Client: The site on this Terriglobia helix-turn-helix transcriptional regulator mixes greasy and charged helical side chains with an exposed strand edge. How does one nanobody satisfy both?

Target: MTVPIQRDIYPNLKLRIYTSGLRQNRMAKMLGIDEAHLSKIINGFREPSEDLRARIAELLHCDSAWLFHKVFVTEESPVMDSELRPPSK

Starting nanobody: QVQLVESGGGLVQPGGSLRLSCAASGFTISDGVMAWFRQAPGKEREGVSWLYAVLRRLTYVDSVKDRFTISRHNANNTVYLQMNMLKPEDTAIYYCAAASLSDVGSPKGMTYYWGQGTQVTVSS

Here is the predicted structure of the unmutated complex.
Amino acid sequence: MTVPIQRDIYPNLKLRIYTSGLRQNRMAKMLGIDEAHLSKIINGFREPSEDLRARIAELLHCDSAWLFHKVFVTEESPVMDSELRPPSK
Amino acid sequence: QVQLVESGGGLVQPGGSLRLSCAASGFTISDGVMAWFRQAPGKEREGVSWLYAVLRRLTYVDSVKDRFTISRHNANNTVYLQMNMLKPEDTAIYYCAAASLSDVGSPKGMTYYWGQGTQVTVSS
Repeated sequence: MTVPIQRDIYPNLKLRIYTSGLRQNRMAKMLGIDEAHLSKIINGFREPSEDLRARIAELLHCDSAWLFHKVFVTEESPVMDSELRPPSK
Repeated sequence: QVQLVESGGGLVQPGGSLRLSCAASGFTISDGVMAWFRQAPGKEREGVSWLYAVLRRLTYVDSVKDRFTISRHNANNTVYLQMNMLKPEDTAIYYCAAASLSDVGSPKGMTYYWGQGTQVTVSS
């Protein structure tokens, strides 16, 4: 049984970093912060300053409000949850 | 062309359950973000739940997080919304929405393709 992630995080930030192809170590260098600081922001354990939010949004070419929208997130379980209903009819 | 076809809506009593389906064509559900939105009479369309396939993450608005479950079946290219413990305030047209990863981030976050909607009515 997979233990899902169940906390408020920034899924749009994670998604945009994924689509950008930027690795977190490179992002941290470009932002002038260490990787641990960036990781805590991405996972919702540390709130970025207004200035840092703007710099991240500029780096990722995204609207800041969308990027930092914090929501309750759960992890999708493998295969089993996707079969809540038999596929054939 | 992208098509999203919702089904499974209907009339149900308070406390009841419904399962909505969204069959996608022209779009691979594993390659983007799938979502359910709803629009109640006289209100703006609002997001309900999202499936971030590449992150394997599911999100829910607070009013439904203990009652609704978003899921998918990749082989059928179909997304589901299991709605339990339905309340009259859940009455709305429910829309399936899809965003390609290429449409993510700029300039306003996500641009969605929309289904036609399916009516859900919760009434005694």

Consultant: Numbering each chain sequentially, the binder's CDR2 covers target Pro11, Leu15 and Tyr18 and pairs its backbone with target Thr74 and Glu76. CDR3 reaches target Arg16, Thr19 and Trp66. All structures and outcomes here are computed, not measured.

Client: Is Y52V an improvement on that baseline?

Consultant: No, it's a large predicted step backward. In CDR2, Tyr52 rests against target Pro11 and Leu15 and hydrogen-bonds to Asn12. Valine is short and lacks the hydroxyl, which may be why no reliable binding arrangement emerges.

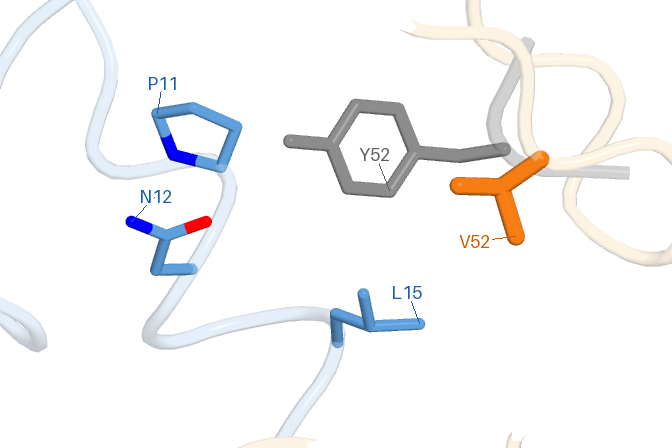
Y52V near target Pro11, Asn12 and Leu15, with the old side chain gray, the new orange and target residues blue. Only one of the repeated predictions is pictured each time, with dashes for its possible hydrogen bonds; a bond that most other predictions lack is treated as absent in the text.

Client: Could Y52G/S106Q boost binding?

Consultant: No, predicted binding falls sharply, leaving the docking uncertain. Binder Ser106, in CDR3, only grazes target His61, so losing the whole tyrosine side chain is the likelier cause.

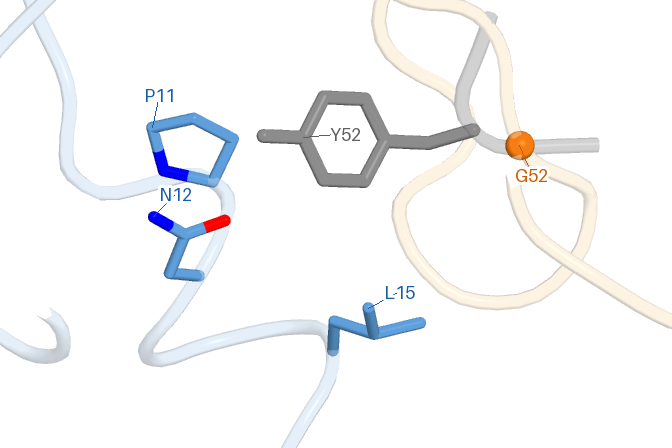
Y52G laid onto the baseline pose, near target Pro11, Asn12 and Leu15.

Client: How does L55Q/V104P/S106H alter the interaction?

Consultant: It's greatly diminished in the prediction, with no dependable pose. Binder Leu55 lies against target Lys14 and Leu15, and binder Val104 against target Leu15, Arg16 and Trp66. Either a polar amide or a constraining proline could upset that packing.

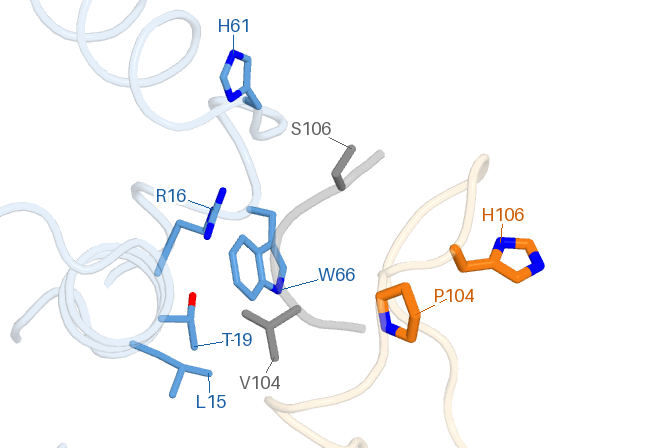
V104P/S106H laid onto the baseline pose, near target Leu15, Arg16, His61 and Trp66.

Client: Does V54R/L55N improve on the baseline?

Consultant: No, it's predicted to be far worse, and its placement is unresolved. Binder Val54 leans on target Tyr18, next to binder Leu55. Making both polar plausibly spoils a hydrophobic patch.

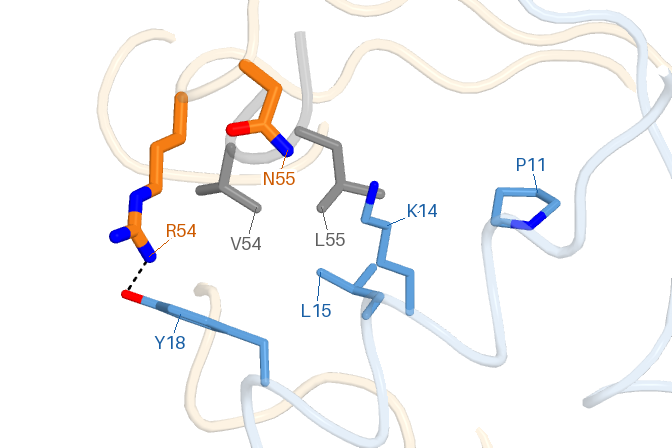
V54R/L55N near target Lys14, Leu15 and Tyr18.

Client: Could Y52E/V104I strengthen binding?

Consultant: No, expect much weaker binding, with no convincing complex. Isoleucine is a modest change, whereas glutamate brings charge where the ring covers target Pro11 and Leu15. I suspect the glutamate, though neither is isolated.

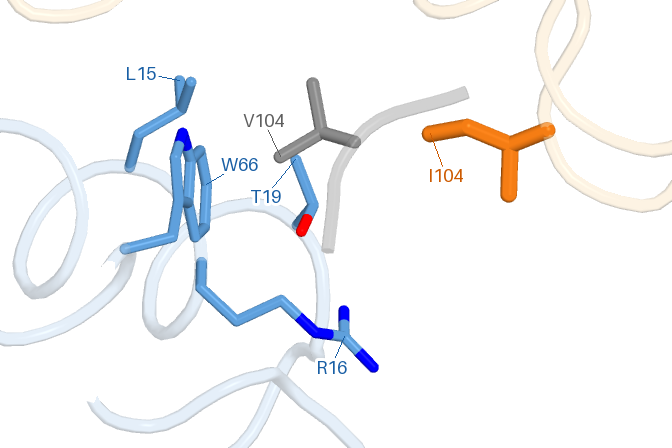
V104I laid onto the baseline pose, near target Leu15, Arg16, Thr19 and Trp66.

Client: What does R57I/L58F/G105P do?

Consultant: It leaves the modelled interaction essentially unaltered. Ile57 removes the binder's positive charge beside target Lys14 while still touching Val73 and Glu75. Binder Phe58 keeps the backbone bond to target Thr74, and binder Pro105 settles against target Arg16. Gains and costs may cancel.

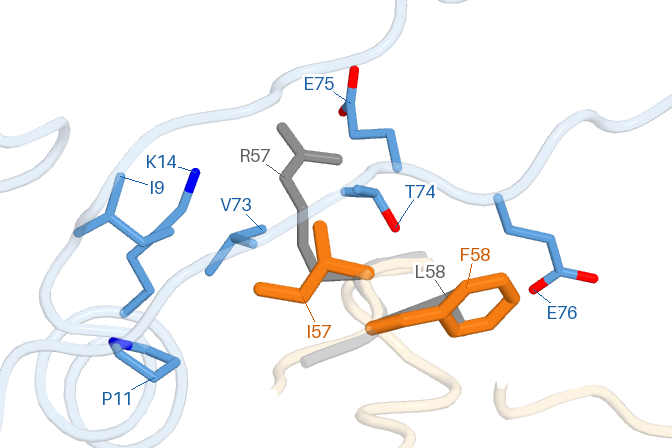
R57I/L58F near target Lys14, Val73, Thr74, Glu75 and Glu76.

Client: Is L55D/L58Y/G105K an improvement?

Consultant: No, it's a major predicted setback, without a trustworthy pose. The previous candidate tolerates a ring at binder position 58, so I'd sooner suspect aspartate beside target Leu15, or lysine near target Arg16.

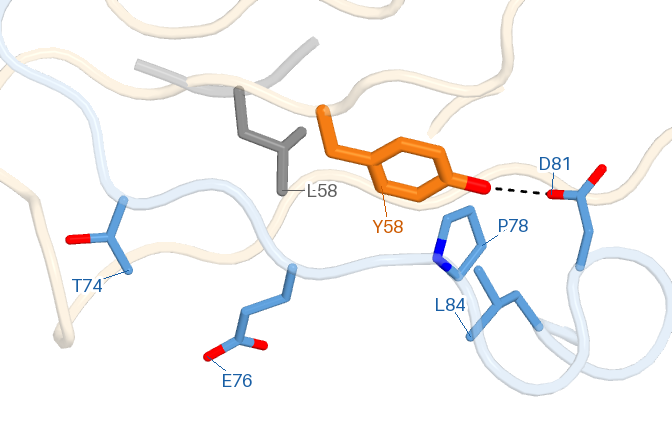
L58Y near target Thr74, Glu76 and Pro78.

Client: Could L55M/G105E boost binding?

Consultant: No, predicted binding is reduced. Methionine preserves leucine's contacts with target Lys14 and Leu15, and glutamate, like the glycine it replaces, only brushes target Arg16. These contacts don't explain the drop.

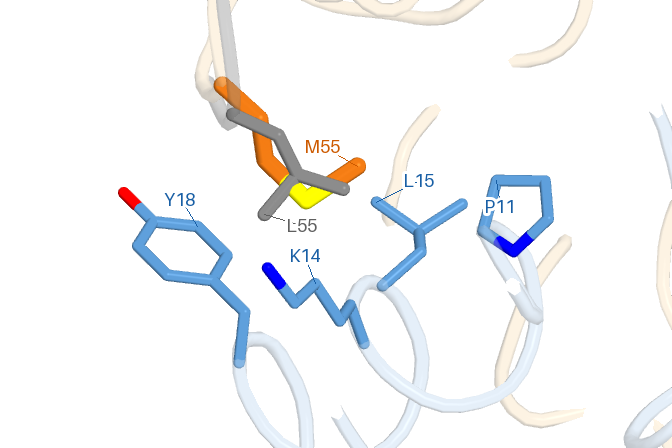
L55M near target Lys14, Leu15 and Tyr18.

Client: How does R57S/L58A/G105P change things?

Consultant: The predicted interaction is severely diminished, and no pose holds up. The same proline is tolerated alongside larger residues at binder positions 57 and 58, so shrinking both probably leaves target Val73, Glu75 and Glu76 poorly covered.

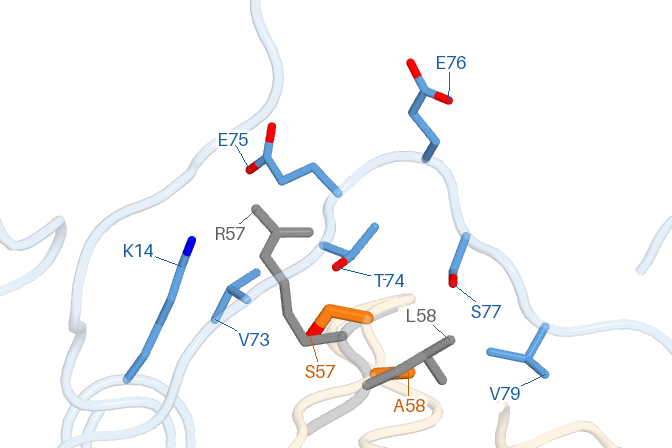
R57S/L58A near target Val73, Thr74, Glu75 and Glu76.

Client: Is T59N better than the baseline?

Consultant: No, it's far worse in the prediction, which finds no secure placement. Thr59, in CDR2, sits against target Pro11, Val71 and Val73. A larger, more polar amide probably fits that nonpolar spot badly.

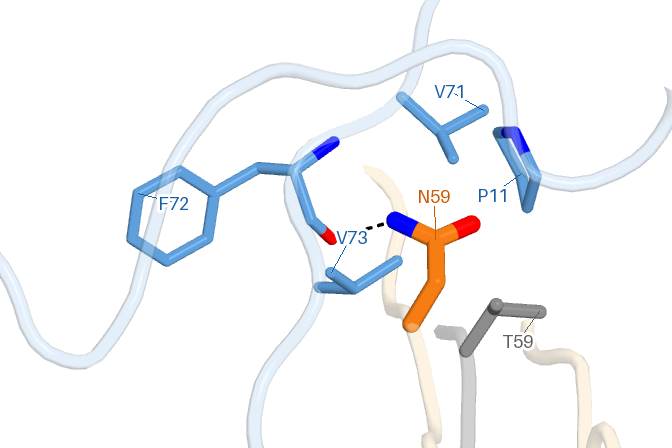
T59N near target Pro11, Val71 and Val73.

Client: Could R57L/P107S/G109Y boost binding?

Consultant: Yes, predicted binding improves, making this the baseline. Binder Leu57 packs against target Ile5 and Lys14 without arginine's repulsion, and binder Leu55 gains target Tyr18. In CDR3, Ser107 and Tyr109 make only glancing contacts, much like their predecessors. Charge relief may help, but no mutation can be credited alone.

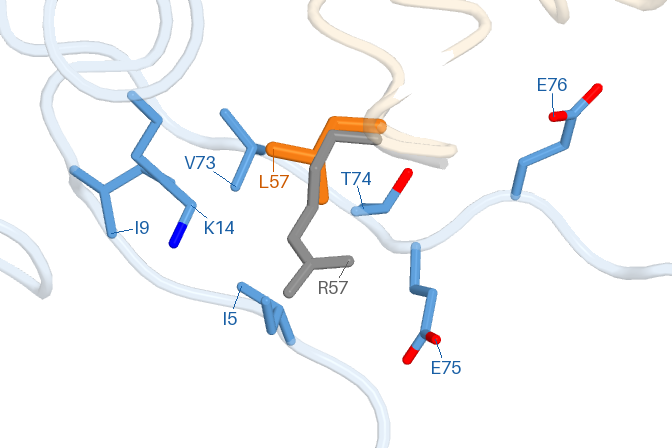
R57L near target Ile5, Lys14, Val73 and Glu75.

Client: What does S107P/K108I do to the interaction?

Consultant: It's enhanced in the prediction, so both carry forward. Where binder Lys108 touches target Asp63, isoleucine meets Arg16, His61 and Cys62 and forms a backbone hydrogen bond with His61. The restored proline also meets target Cys62. A snugger CDR3 may outweigh losses that include binder Tyr52's bond to target Asn12.

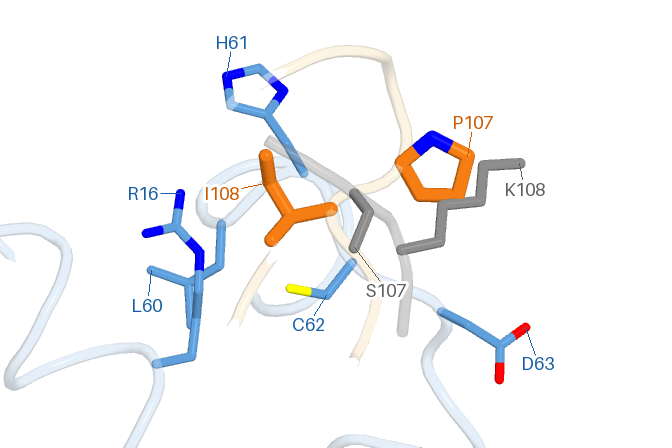
S107P/K108I near target Arg16, His61, Cys62 and Asp63.

Client: Is L55Y/P107R/M110I an improvement?

Consultant: No, it's a big predicted step backward, with the docking unclear. Three packing residues change together: Leu55 on the target helix, Pro107 on target Cys62, and Met110 on target Leu15 and Trp66. Added bulk, charge or branching could each be responsible.

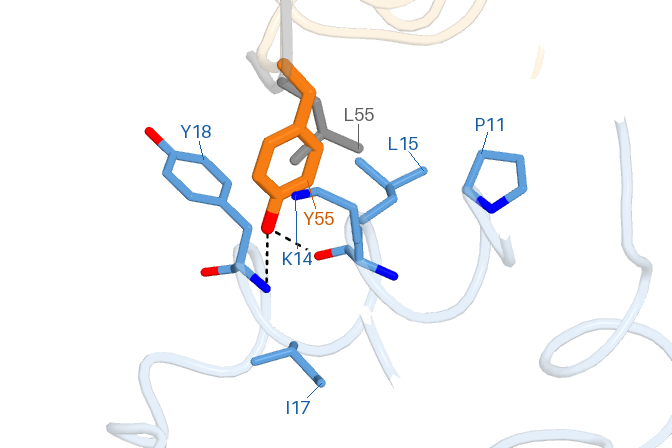
L55Y near target Lys14, Leu15 and Tyr18.

Client: Could T59A strengthen binding?

Consultant: Yes, it's predicted to, and it joins the baseline. Alanine keeps threonine's contact with target Val71 but loses its hydrogen bond to target Phe72's backbone. Binder Trp50 now reaches target His69 and binder Tyr52 regains target Asn12, though some CDR3 contacts go. Given the asparagine result, a small side chain may let the strand seat better.

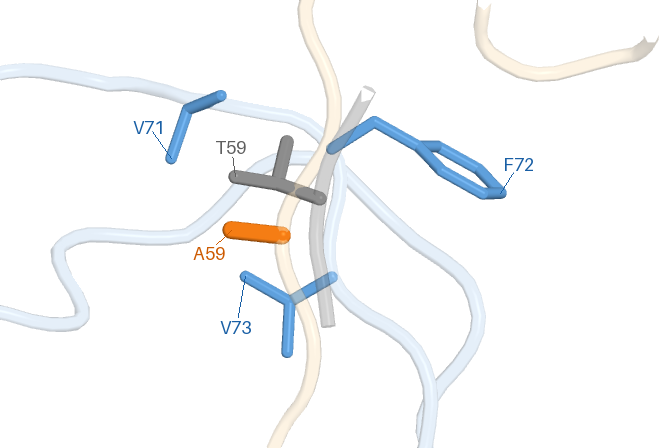
T59A near target Val71, Phe72 and Val73.

Client: How does G105P/Y109S/T111K alter the interaction?

Consultant: Predicted binding barely moves, so the baseline stays. Binder Tyr109 by now lies on target Arg16 and hydrogen-bonds to Thr19; serine loses both. Proline only skims the target, and binder position 111 stays clear of it. The tyrosine's contacts seem dispensable, unless something compensates.

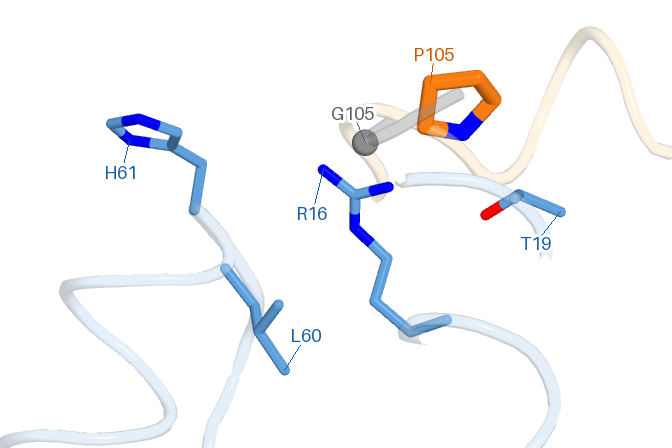
G105P near target Arg16, Leu60 and His61.

Client: Does L57N improve on the baseline?

Consultant: No, it's predicted to be on par, so leucine stays. Asparagine still touches target Val73 and trades packing on Glu75 for a hydrogen bond to Lys14, apparently an even exchange.

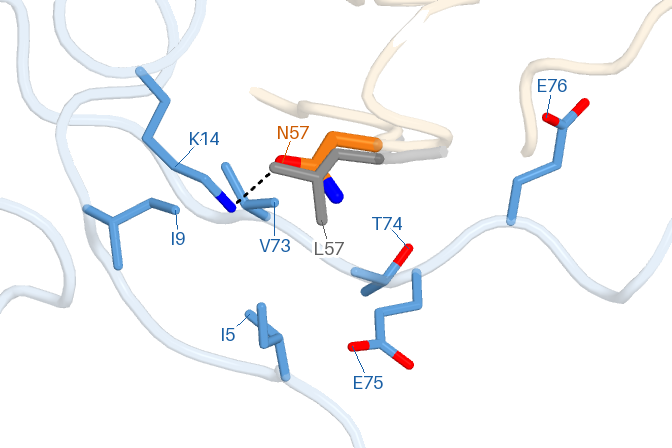
L57N near target Lys14, Val73 and Glu75.

Client: Could L55E boost binding?

Consultant: No, expected binding drops steeply, with no credible pose. Although target Lys14 offers an opposite charge, leucine also covers target Leu15 and Tyr18, where burying a carboxylate is probably costly.

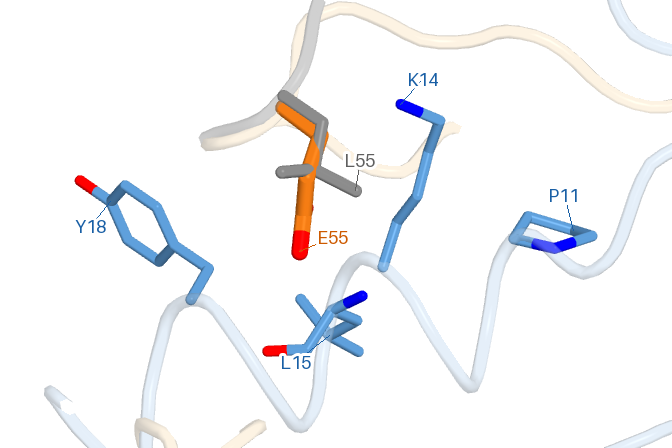
L55E laid onto the baseline pose, near target Lys14, Leu15 and Tyr18.

Client: Which design comes out best overall?

Consultant: The one carrying R57L/T59A/K108I/G109Y, with a confidently modelled interface and far better predicted binding than the start.

Final nanobody: QVQLVESGGGLVQPGGSLRLSCAASGFTISDGVMAWFRQAPGKEREGVSWLYAVLRLLAYVDSVKDRFTISRHNANNTVYLQMNMLKPEDTAIYYCAAASLSDVGSPIYMTYYWGQGTQVTVSS

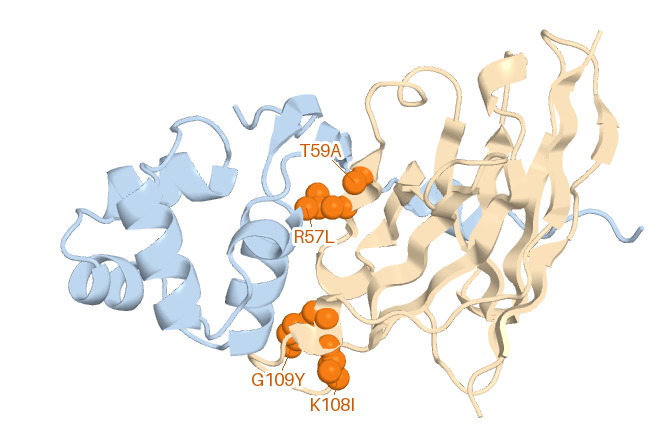
The final complex, with the target pale blue, the binder pale orange and side chains differing from the start as orange spheres.

Client: So what does this target want from a binder?

Consultant: The predictions favor a hydrophobic CDR2 over the target's helix: Tyr52 on target Pro11, Asn12 and Leu15, Val54 on target Tyr18, and Leu55 on target Lys14, Leu15 and Tyr18. Beside that, binder positions 56, 58 and 60 pair their backbones with target Glu76, Thr74 and Phe72, while binder Arg56 and Arg72 form salt bridges with target Glu76.

They favor a small residue at binder position 59 and accept neutral leucine or asparagine at 57. CDR3 supplies mostly nonpolar cover for target Leu15, Thr19 and Trp66 through Leu101, Val104 and Met110. Binder Ile108 arrives with a gain, but isn't among the final model's main contacts.

The predictions argue against replacing binder Tyr52 or Leu55, especially with small or charged residues, against asparagine at 59, and against shrinking 57 and 58 together.